Redesigning a minibinder against YdaF

The target is the ribosomal N-acetyltransferase YdaF.

Target sequence: MTLPSLQPVTLDGGIVRLEPLAPRHAGDLAQIGLHPELWRLQPEPVETPDDMRRYVDRALAAQHDGTCLPFVIVRQDNGQVIGTTRYMDIALAHKRLEIGATWLTPSSQRSGANTEAKFLLLQHAFETIGIIRVVFKTELGNAQSRQAILRIGGVEEGVFRKHLIAQSGRARDMVYFAILDEDWPSVKARLLARLRRPA

Starting minibinder: LELLERILRILEPVEEAIVAAEDAIDAANGGADAAGNENGGSDEDLPPEERERRQRSYNEYAPLMAAYREIQHLKQLRDRLRQ

Computed backbone of the complex, before any changes:
């Protein structure tokens, strides 16, 4: 029996919507994402439009293999692509996935866009897919990202030493967090309260 | 169950204070949605002043969230005992 794979879906919020990544988005992402600092933890740099096309192609290949479901983040008020995010490390037999590989334009990072993108992904994972464990991870030395994960309700579970080889060739320590299905009602209530308050 | 419910009533103002402290930290960081770049990596490449600021913010924030989570665990226990 073949295990079901996640199907592409659009997730609509008031501030943003999450659209399935498609090849046509490579141009939009290249207009906003050709900054070396956005990609330092990735195995390869993304510095040219061709690099972005390859990045998108790899994400779509992982989707085809059933391990990833990538999205673009689009502003509802103007239709502009402002970033990307994904479900990754999808293990449906274990009702588990990771939310990650998120980046947003700097102008969008203080707009509620990240909070709503994470809310939409978490709501869909817990309430529609039936996930029981959502993982987040970031580098140990990235205090801002660690704080952002705590802010959405992630619970730190540990540090995996030398877990990732970055472009520099240096191994990086990664911190793992999780949100569980029993946590979701309280996390949901807190995220909804945050989304109702202006930044 | 009766004792736990009393404890949670005592903790209500503590929970409210934690949320208020979190809001203050968010305001000091320029807003509630200061998401980082998940692909960007270590703070070691930042100016020392900015790296220290981010570390201080995290150090203040993390214990508040730990306390908040303990209160949520007690609420989960209360709900299980009511069943």
């Amino acid at each position: 029996m073949t295990l079901p794979s996640l199907q592409p879906v659009t997730l609509d919020g008031g501030i943003v919507r999450l659209e399935p990544l498609a090849p046509r988005h490579a141009g939009d992402l290249a207009q906003i994402g050709l900054h070396p600092e956005l990609w330092r933890l990735q195995p390869e740099p993304v510095e040219t439009p061709d690099d972005m096309r390859r990045y998108v192609d790899r994400a779509l290949a992982a989707q085809h293999d059933g391990t990833c479901l990538p999205f673009v983040i689009v502003r509802q008020d103007n239709g502009q692509v402002i970033g990307t995010t994904r479900y990754m490390d999808i293990a449906l037999a274990h009702k588990r996935l990771e939310i990650g590989a998120t980046w947003l334009t700097p102008s969008s990072q203080r707009s509620g866009a990240n909070t709503e993108a994470k809310f939409l992904l978490l709501q869909h994972a817990f309430e529609t897919i039936g996930i029981i464990r959502v993982v987040f991870k970031t580098e140990l030395g990235n205090a801002q990202s660690r704080q952002a994960i705590l802010r959405i309700g992630g619970v730190e579970e540990g540090v995996f030493r030398k877990h990732l080889i970055a472009q520099s060739g240096r191994a990086r320590d990664m911190v793992y967090f999780a949100i569980l299905d029993e946590d979701w009602p309280s996390v949901k209530a807190r995220l909804l309260a945050r989304l109702r308050r202006p930044a | 169950l009766e004792l736990l419910e009393r404890i949670l009533r005592i903790l209500e103002p503590v929970e409210e204070a934690i949320v208020a402290a979190e809001d203050a930290i968010d305001a000091a960081n320029g807003g509630a949605d200061a998401a980082g770049n998940e692909n960007g990596g270590s703070d070691e490449d930042l100016p020392p002043e900015e790296r220290e600021r981010r570390q201080r913010s995290y150090n203040e924030y993390a214990p508040l969230m730990a306390a908040y989570r303990e209160i949520q665990h007690l609420k989960q226990l209360r709900d299980r005992l009511r069943q």

All structures and outcomes here are model predictions, so experiments could tell a different story.

1. The first candidate is Y61L/M65Q, in the binder's second helix. Tyr61 lies against the target's Gln147, Leu150 and Arg151, and Met65 against its Leu150 and Arg190. According to the structural model, the pair decreases binding, so the starting design stays. Leu61 reaches only Gln147, while Gln65 keeps Leu150 and hydrogen bonds to the backbone of the target's Gly153 and Gly154. Those polar contacts may be poor compensation for the surface that a broad ring and a greasy methionine covered, though the two effects cannot be separated.

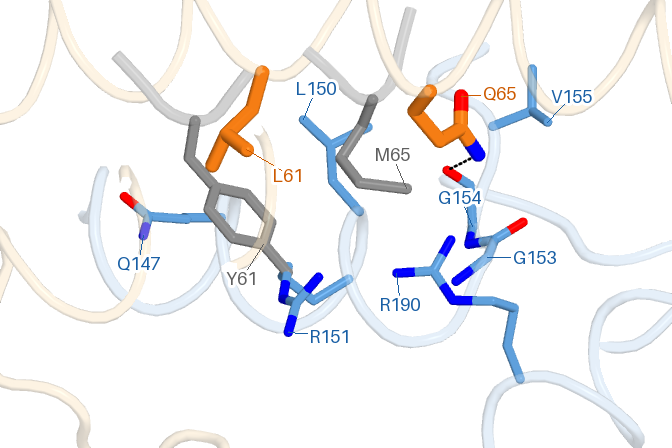
Y61L/M65Q near the target's Gln147, Leu150, Arg151 and Arg190, with old side chains in gray, new ones in orange and target residues in blue. Throughout, dashed lines are the polar contacts of just the one model drawn; a bond that most other predictions lack is treated as absent in the text.

2. E22L changes a glutamate in the binder's first helix that forms salt bridges with the target's Arg190 and Arg194. Versus the starting design, this variant is predicted to be the stronger binder, and it becomes the best design so far. Leu22 only grazes Arg190, but the binder's Asp23 takes over the salt bridge to that arginine, and its Asp26 and Ala32 settle against the target's Arg151 and Arg194, respectively. With other acids so close, Glu22 may have been redundant, and a helix-friendly leucine could relieve the crowding of negative charge.

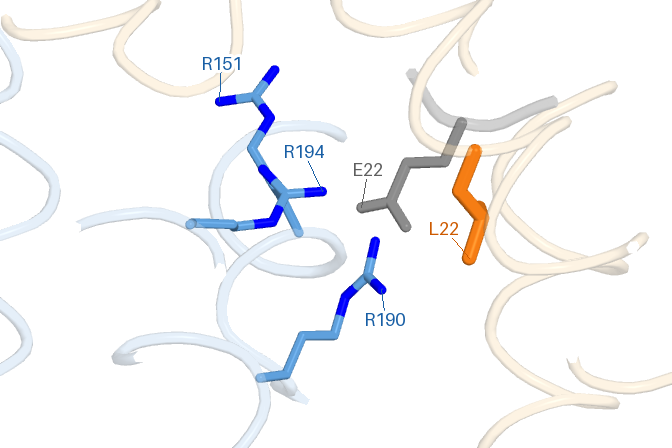
E22L with the target's Arg151, Arg190 and Arg194.

3. A62Y puts a large ring on the second helix, where alanine just brushes the target's Leu150. Predicted binding after the substitution is about the same, and it is not kept. Tyr62 does rest against Leu150, but the binder's Asp23 loses its salt bridge to the target's Arg190. Extra bulk alone seems to buy little here.

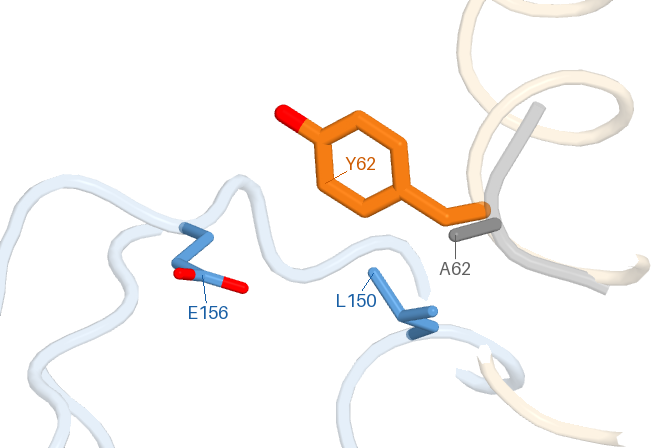
A62Y with the target's Leu150 and Glu156.

4. Y61L/Y68F replaces two tyrosines on the second helix: Tyr61, over the target's Gln147, Leu150 and Arg151, and Tyr68, against its Arg190. In the model, the pair greatly decreases binding and is dropped. Both new residues keep the old partners, so their own contacts do not explain the size of the loss, although the binder's Asp26 and Ala34 give up some contact with Arg151. Y61L is shared with the first candidate, which casts suspicion on losing that ring, but it is never tested alone.

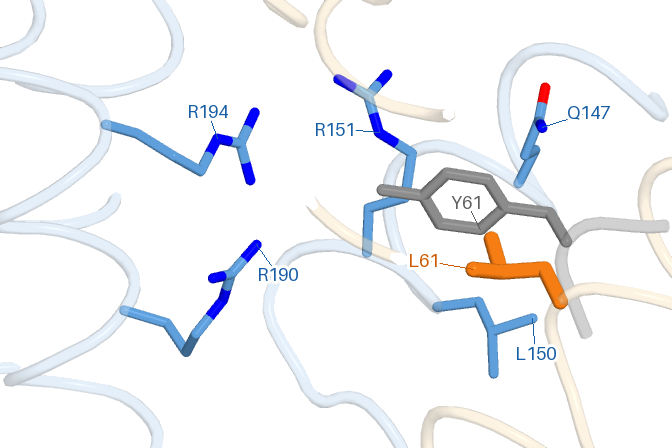
Y61L with the target's Gln147, Leu150, Arg151, Arg190 and Arg194.

5. Q55N shortens a second-helix glutamine that lightly touches the target's Ala143 and Arg146. Versus the best design so far, the variant is expected to be an equally good binder, and Gln55 stays. Asn55 only skims Ala143. Trading one marginal neutral amide for another probably leaves little to gain or lose.

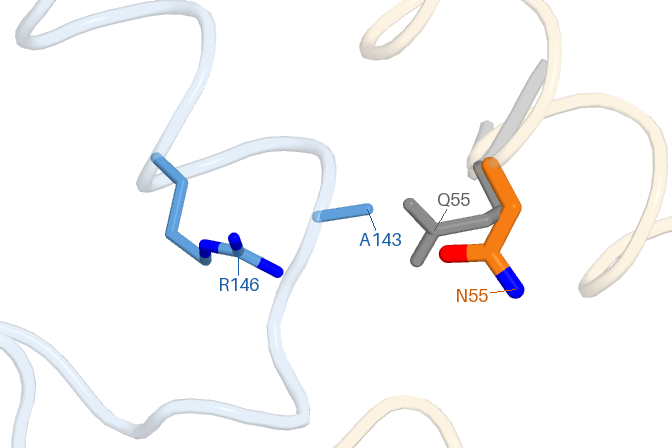
Q55N with the target's Ala143 and Arg146.

6. G36D/N37D adds two acids to the long loop between the binder's helices. Gly36 sits loosely by the target's Thr102, Trp103, Leu104 and Gln109, and Asn37 leans on its Leu38. Computed binding afterward is essentially unchanged, so neither substitution is kept. Asp36 forms a salt bridge with the target's Lys118 and meets Ala148, while Asp37 lies against Thr102. The binder's Glu38 loses its own bridge to Lys118, so one acid may simply have displaced another.

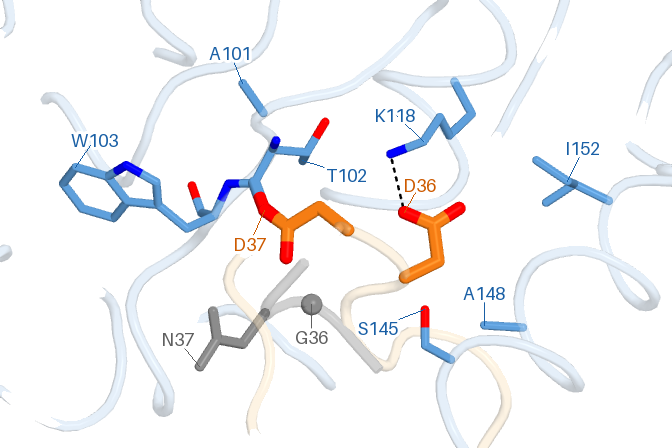
G36D/N37D, with the old binder laid onto the new pose, near the target's Thr102, Trp103, Lys118 and Ala148.

7. A34D alters a loop alanine whose backbone hydrogen bonds to the target's Arg151. According to the structural model, it leaves binding largely unaffected, and it is set aside. Asp34 bonds to the target's Asn114 instead, again through its backbone. The new charge finds no salt bridge, which may be why it adds nothing.

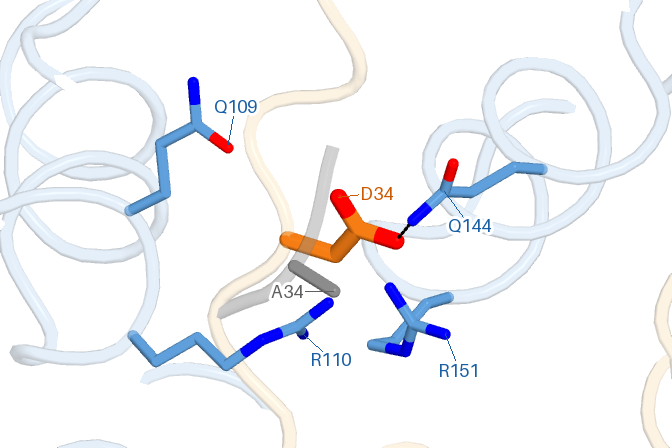
A34D with the target's Gln109, Arg110, Gln144 and Arg151.

8. In N29D/G40A, Asn29 in the first helix is in faint contact with the target's Gln147, and Gly40 in the loop with its Glu37, Leu38, Leu41 and Asn142. The variant is predicted to bind about as well as the best design so far, which stands. Asp29 hydrogen bonds to Gln147, and Ala40 is as loosely engaged as the glycine was. Lost loop contacts, including the bond from the binder's Ala34 to the target's Arg151, may offset the gain.

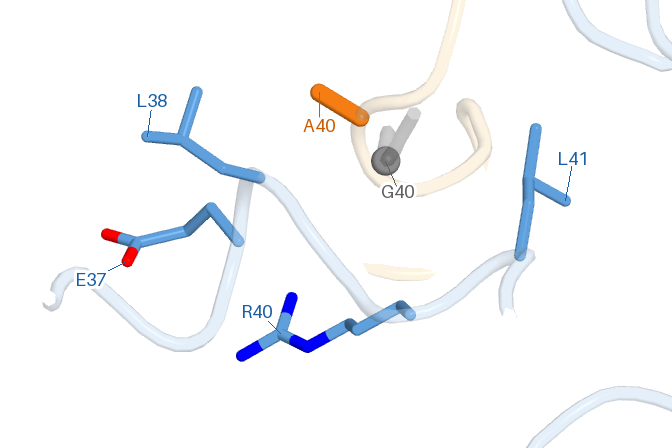
G40A with the target's Glu37, Leu38, Arg40 and Leu41.

9. S42A removes the hydroxyl from a loop serine that brushes the target's Leu41, Glu139, Gly141 and Arg170. Modelled binding after the change is much the same, and the serine is retained. Ala42 has only glancing contact with the target's Arg40 and Leu41. The hydroxyl had no firm partner in the best design so far, so it is probably dispensable.

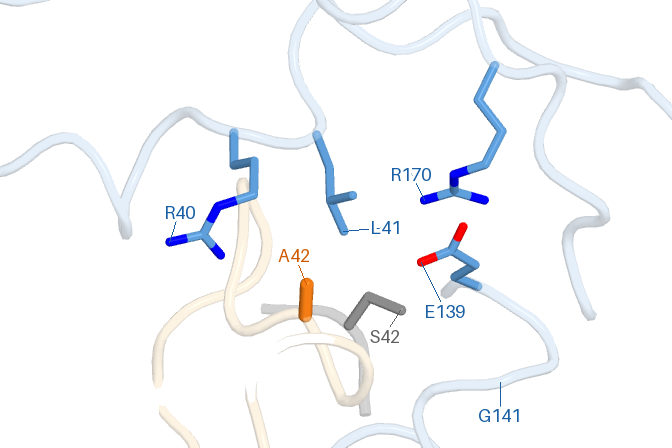
S42A with the target's Arg40, Leu41, Glu139, Gly141 and Arg170.

10. E38D/R69K makes two swaps that preserve charge. Glu38 in the loop pairs with the target's Lys118, while Arg69 in the second helix touches its Val155 and pairs with its Asp183. The model suggests that binding is unaffected, and neither is carried forward. Both salt bridges disappear, but Asp38 nestles against the target's Gly100, Ala101 and Thr102, hydrogen bonding to the latter two. Lys69 keeps Val155 and bonds to the backbone of the target's Gly153. The new hydrogen bonds plausibly make up for the lost charge pairs.

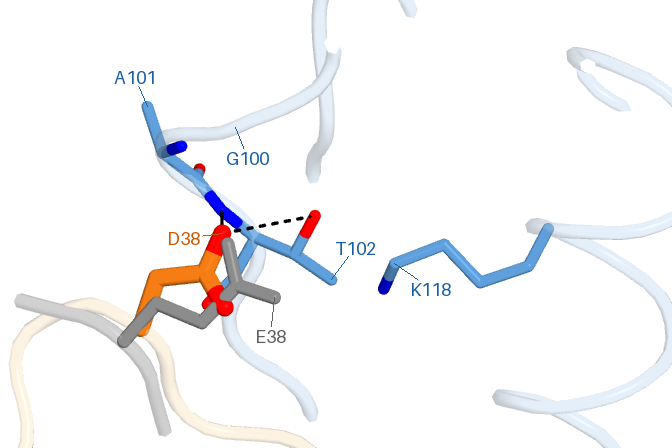
E38D with the target's Gly100, Ala101, Thr102 and Lys118.

11. G36D now appears alone, replacing the loop glycine that skims the target's Thr102, Trp103, Leu104 and Gln109. Versus the best design so far, it is computed to be an equally good binder and is not adopted. This time Asp36 rests against the target's Ser145 and makes no bridge to Lys118. Finding different partners in two candidates, with no benefit in either, suggests that this aspartate has no strongly preferred site.

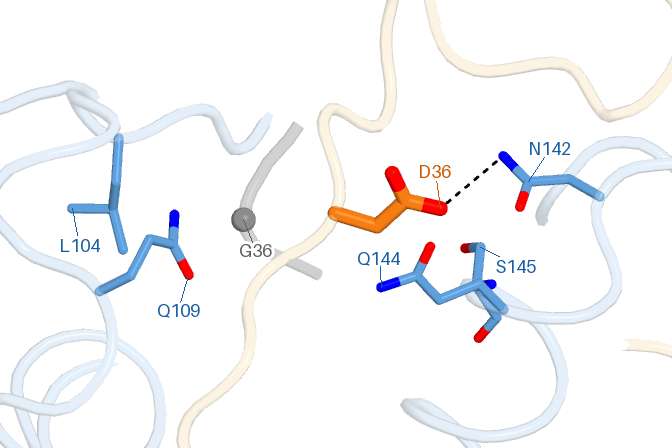
G36D with the target's Leu104, Gln109, Asn142, Gln144 and Ser145.

12. R54V replaces a second-helix arginine that lies along the target's Gln144 and hydrogen bonds to it. Predicted binding after the substitution is weaker, so Arg54 stays. Val54 touches the target's Ala143 instead, and the binder's Tyr58 and Tyr61 both lose close contact with its Gln147. Valine is short, cannot hydrogen bond through its side chain and is less at home in a helix. The arginine likely helps seat this stretch of helix, including the tyrosines farther along.

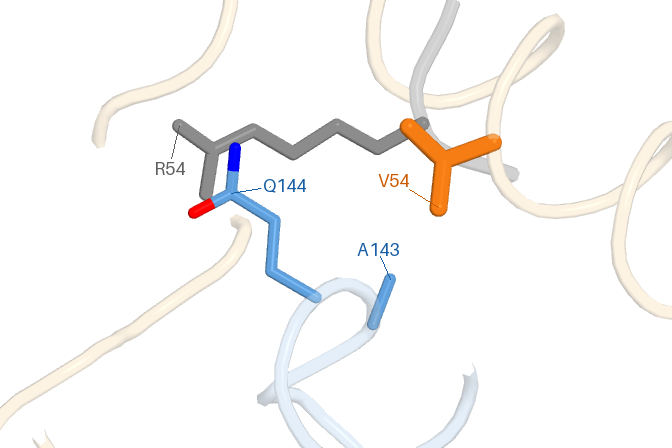
R54V with the target's Ala143 and Gln144.

13. A32L/Q76F introduces two larger hydrophobic residues. Ala32 in the loop touches the target's Arg194, and Gln76 in the second helix hydrogen bonds to the backbone of its Glu182. According to the structural model, the pair leaves binding about where it was, and it is not kept. Leu32 finds no partner beyond Arg194, and Phe76 makes no lasting contact. The Gln76 bond may matter little, unless the leucine masks its loss.

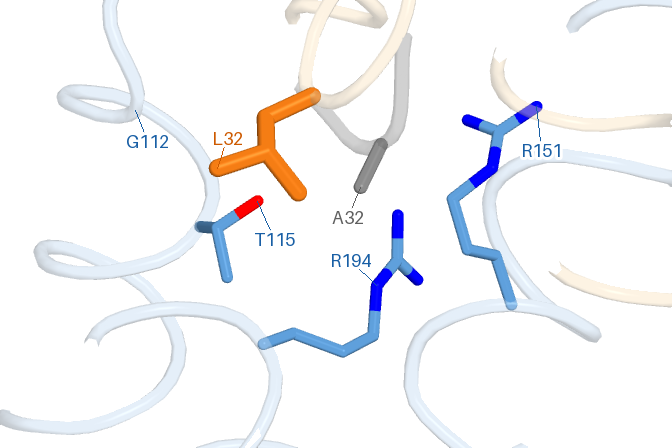
A32L with the target's Gly112, Thr115, Arg151 and Arg194.

14. Q55E/A62K places opposite charges on the second helix. Gln55 grazes the target's Ala143 and Arg146, and Ala62 its Leu150. Versus the best design so far, the variant is predicted to be the stronger binder, and both substitutions join E22L. Glu55 forms a salt bridge with Arg146. Lys62 lays its long chain against Leu150 and pairs with Glu156 on a target strand, while the binder's Tyr58 gains contact with the target's Phe177. Since asparagine at 55 and tyrosine at 62 made little difference, matching the local charges is a likely explanation, though neither substitution can be credited alone.

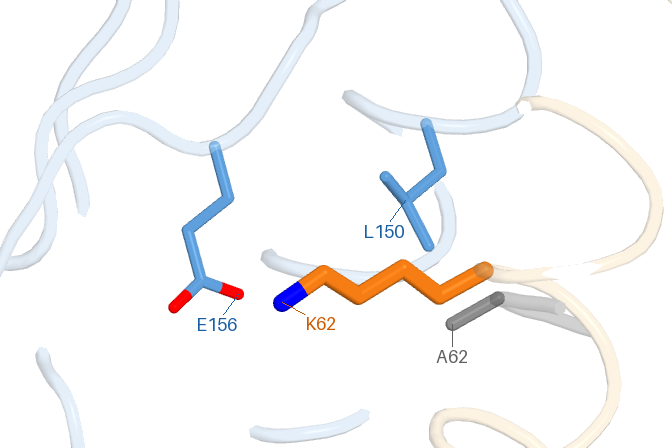
A62K with the target's Leu150 and Glu156.

15. E38D by itself shortens the loop glutamate, which here hydrogen bonds to the target's Thr102 and pairs with its Lys118. Expected binding afterward is about the same, and Glu38 remains. Asp38 gives up Lys118 but sits against the target's Ala101 and Thr102, bonding to the backbone of both. As in candidate 10, the shorter acid appears to trade a salt bridge for backbone contacts of similar worth.

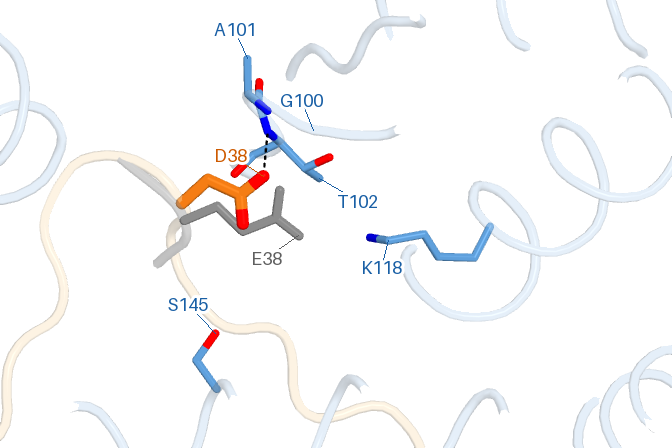
E38D with the target's Gly100, Ala101, Thr102 and Lys118.

16. N39L/G41Y adds bulk to the loop. Asn39 touches the target's Gln42 and bonds to it through the backbone, and the Gly41 backbone bonds to its Asn142. In the model, the pair leaves binding essentially unaffected, so it is not adopted. Both bonds survive, and Leu39 also reaches the target's Leu38, Trp39, Ala101 and Trp103, while the Tyr41 ring finds no firm partner. The contacts do not explain why the leucine's hydrophobic surroundings bring no net gain.

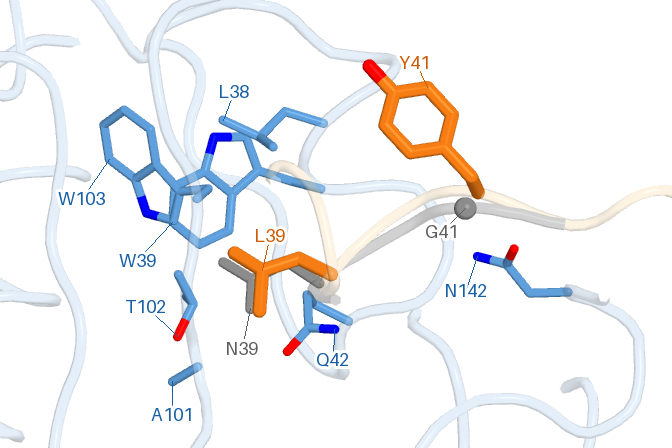
N39L/G41Y with the target's Leu38, Trp39, Gln42, Trp103 and Asn142.

The best design overall is candidate 14, which carries E22L/Q55E/A62K. It is predicted to bind far better than the starting design, and the model is confident in its interface.

Final sequence: LELLERILRILEPVEEAIVAALDAIDAANGGADAAGNENGGSDEDLPPEERERRERSYNEYKPLMAAYREIQHLKQLRDRLRQ

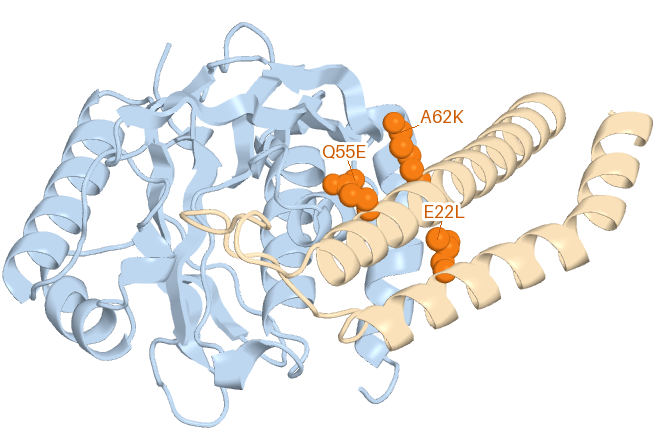
The whole final complex, with the target in pale blue, the binder in pale orange and the side chains that differ from the start as orange spheres.

What does YdaF want from a binder? The predictions favor a second helix seated along the target's helix from Ala143 to Arg151. On the binder, that means a long hydrogen-bonding side chain at 54, as arginine supplies for the target's Gln144, and aromatic rings at 58 and 61 over its Gln147 and Leu150. They also favor an acid at 55 together with a long basic residue at 62, facing the target's Arg146 and Glu156. The binder's Met65 and Tyr68 continue the interface to the target's Arg190. In the first helix, leucine is preferred to glutamate at 22, while Asp26 pairs with the target's Arg151 and Arg194.

In the binder's loop, Asp33 hydrogen bonds to the target's backbone from Ser111 to Thr115, and Asp43 meets its Gly141 to Ala143, though neither was varied. Either acid serves at 38, and added charge or bulk elsewhere in the loop brings no predicted gain. The changes to avoid are valine at 54 and leucine at 61 combined with either M65Q or Y68F, all of which weaken predicted binding.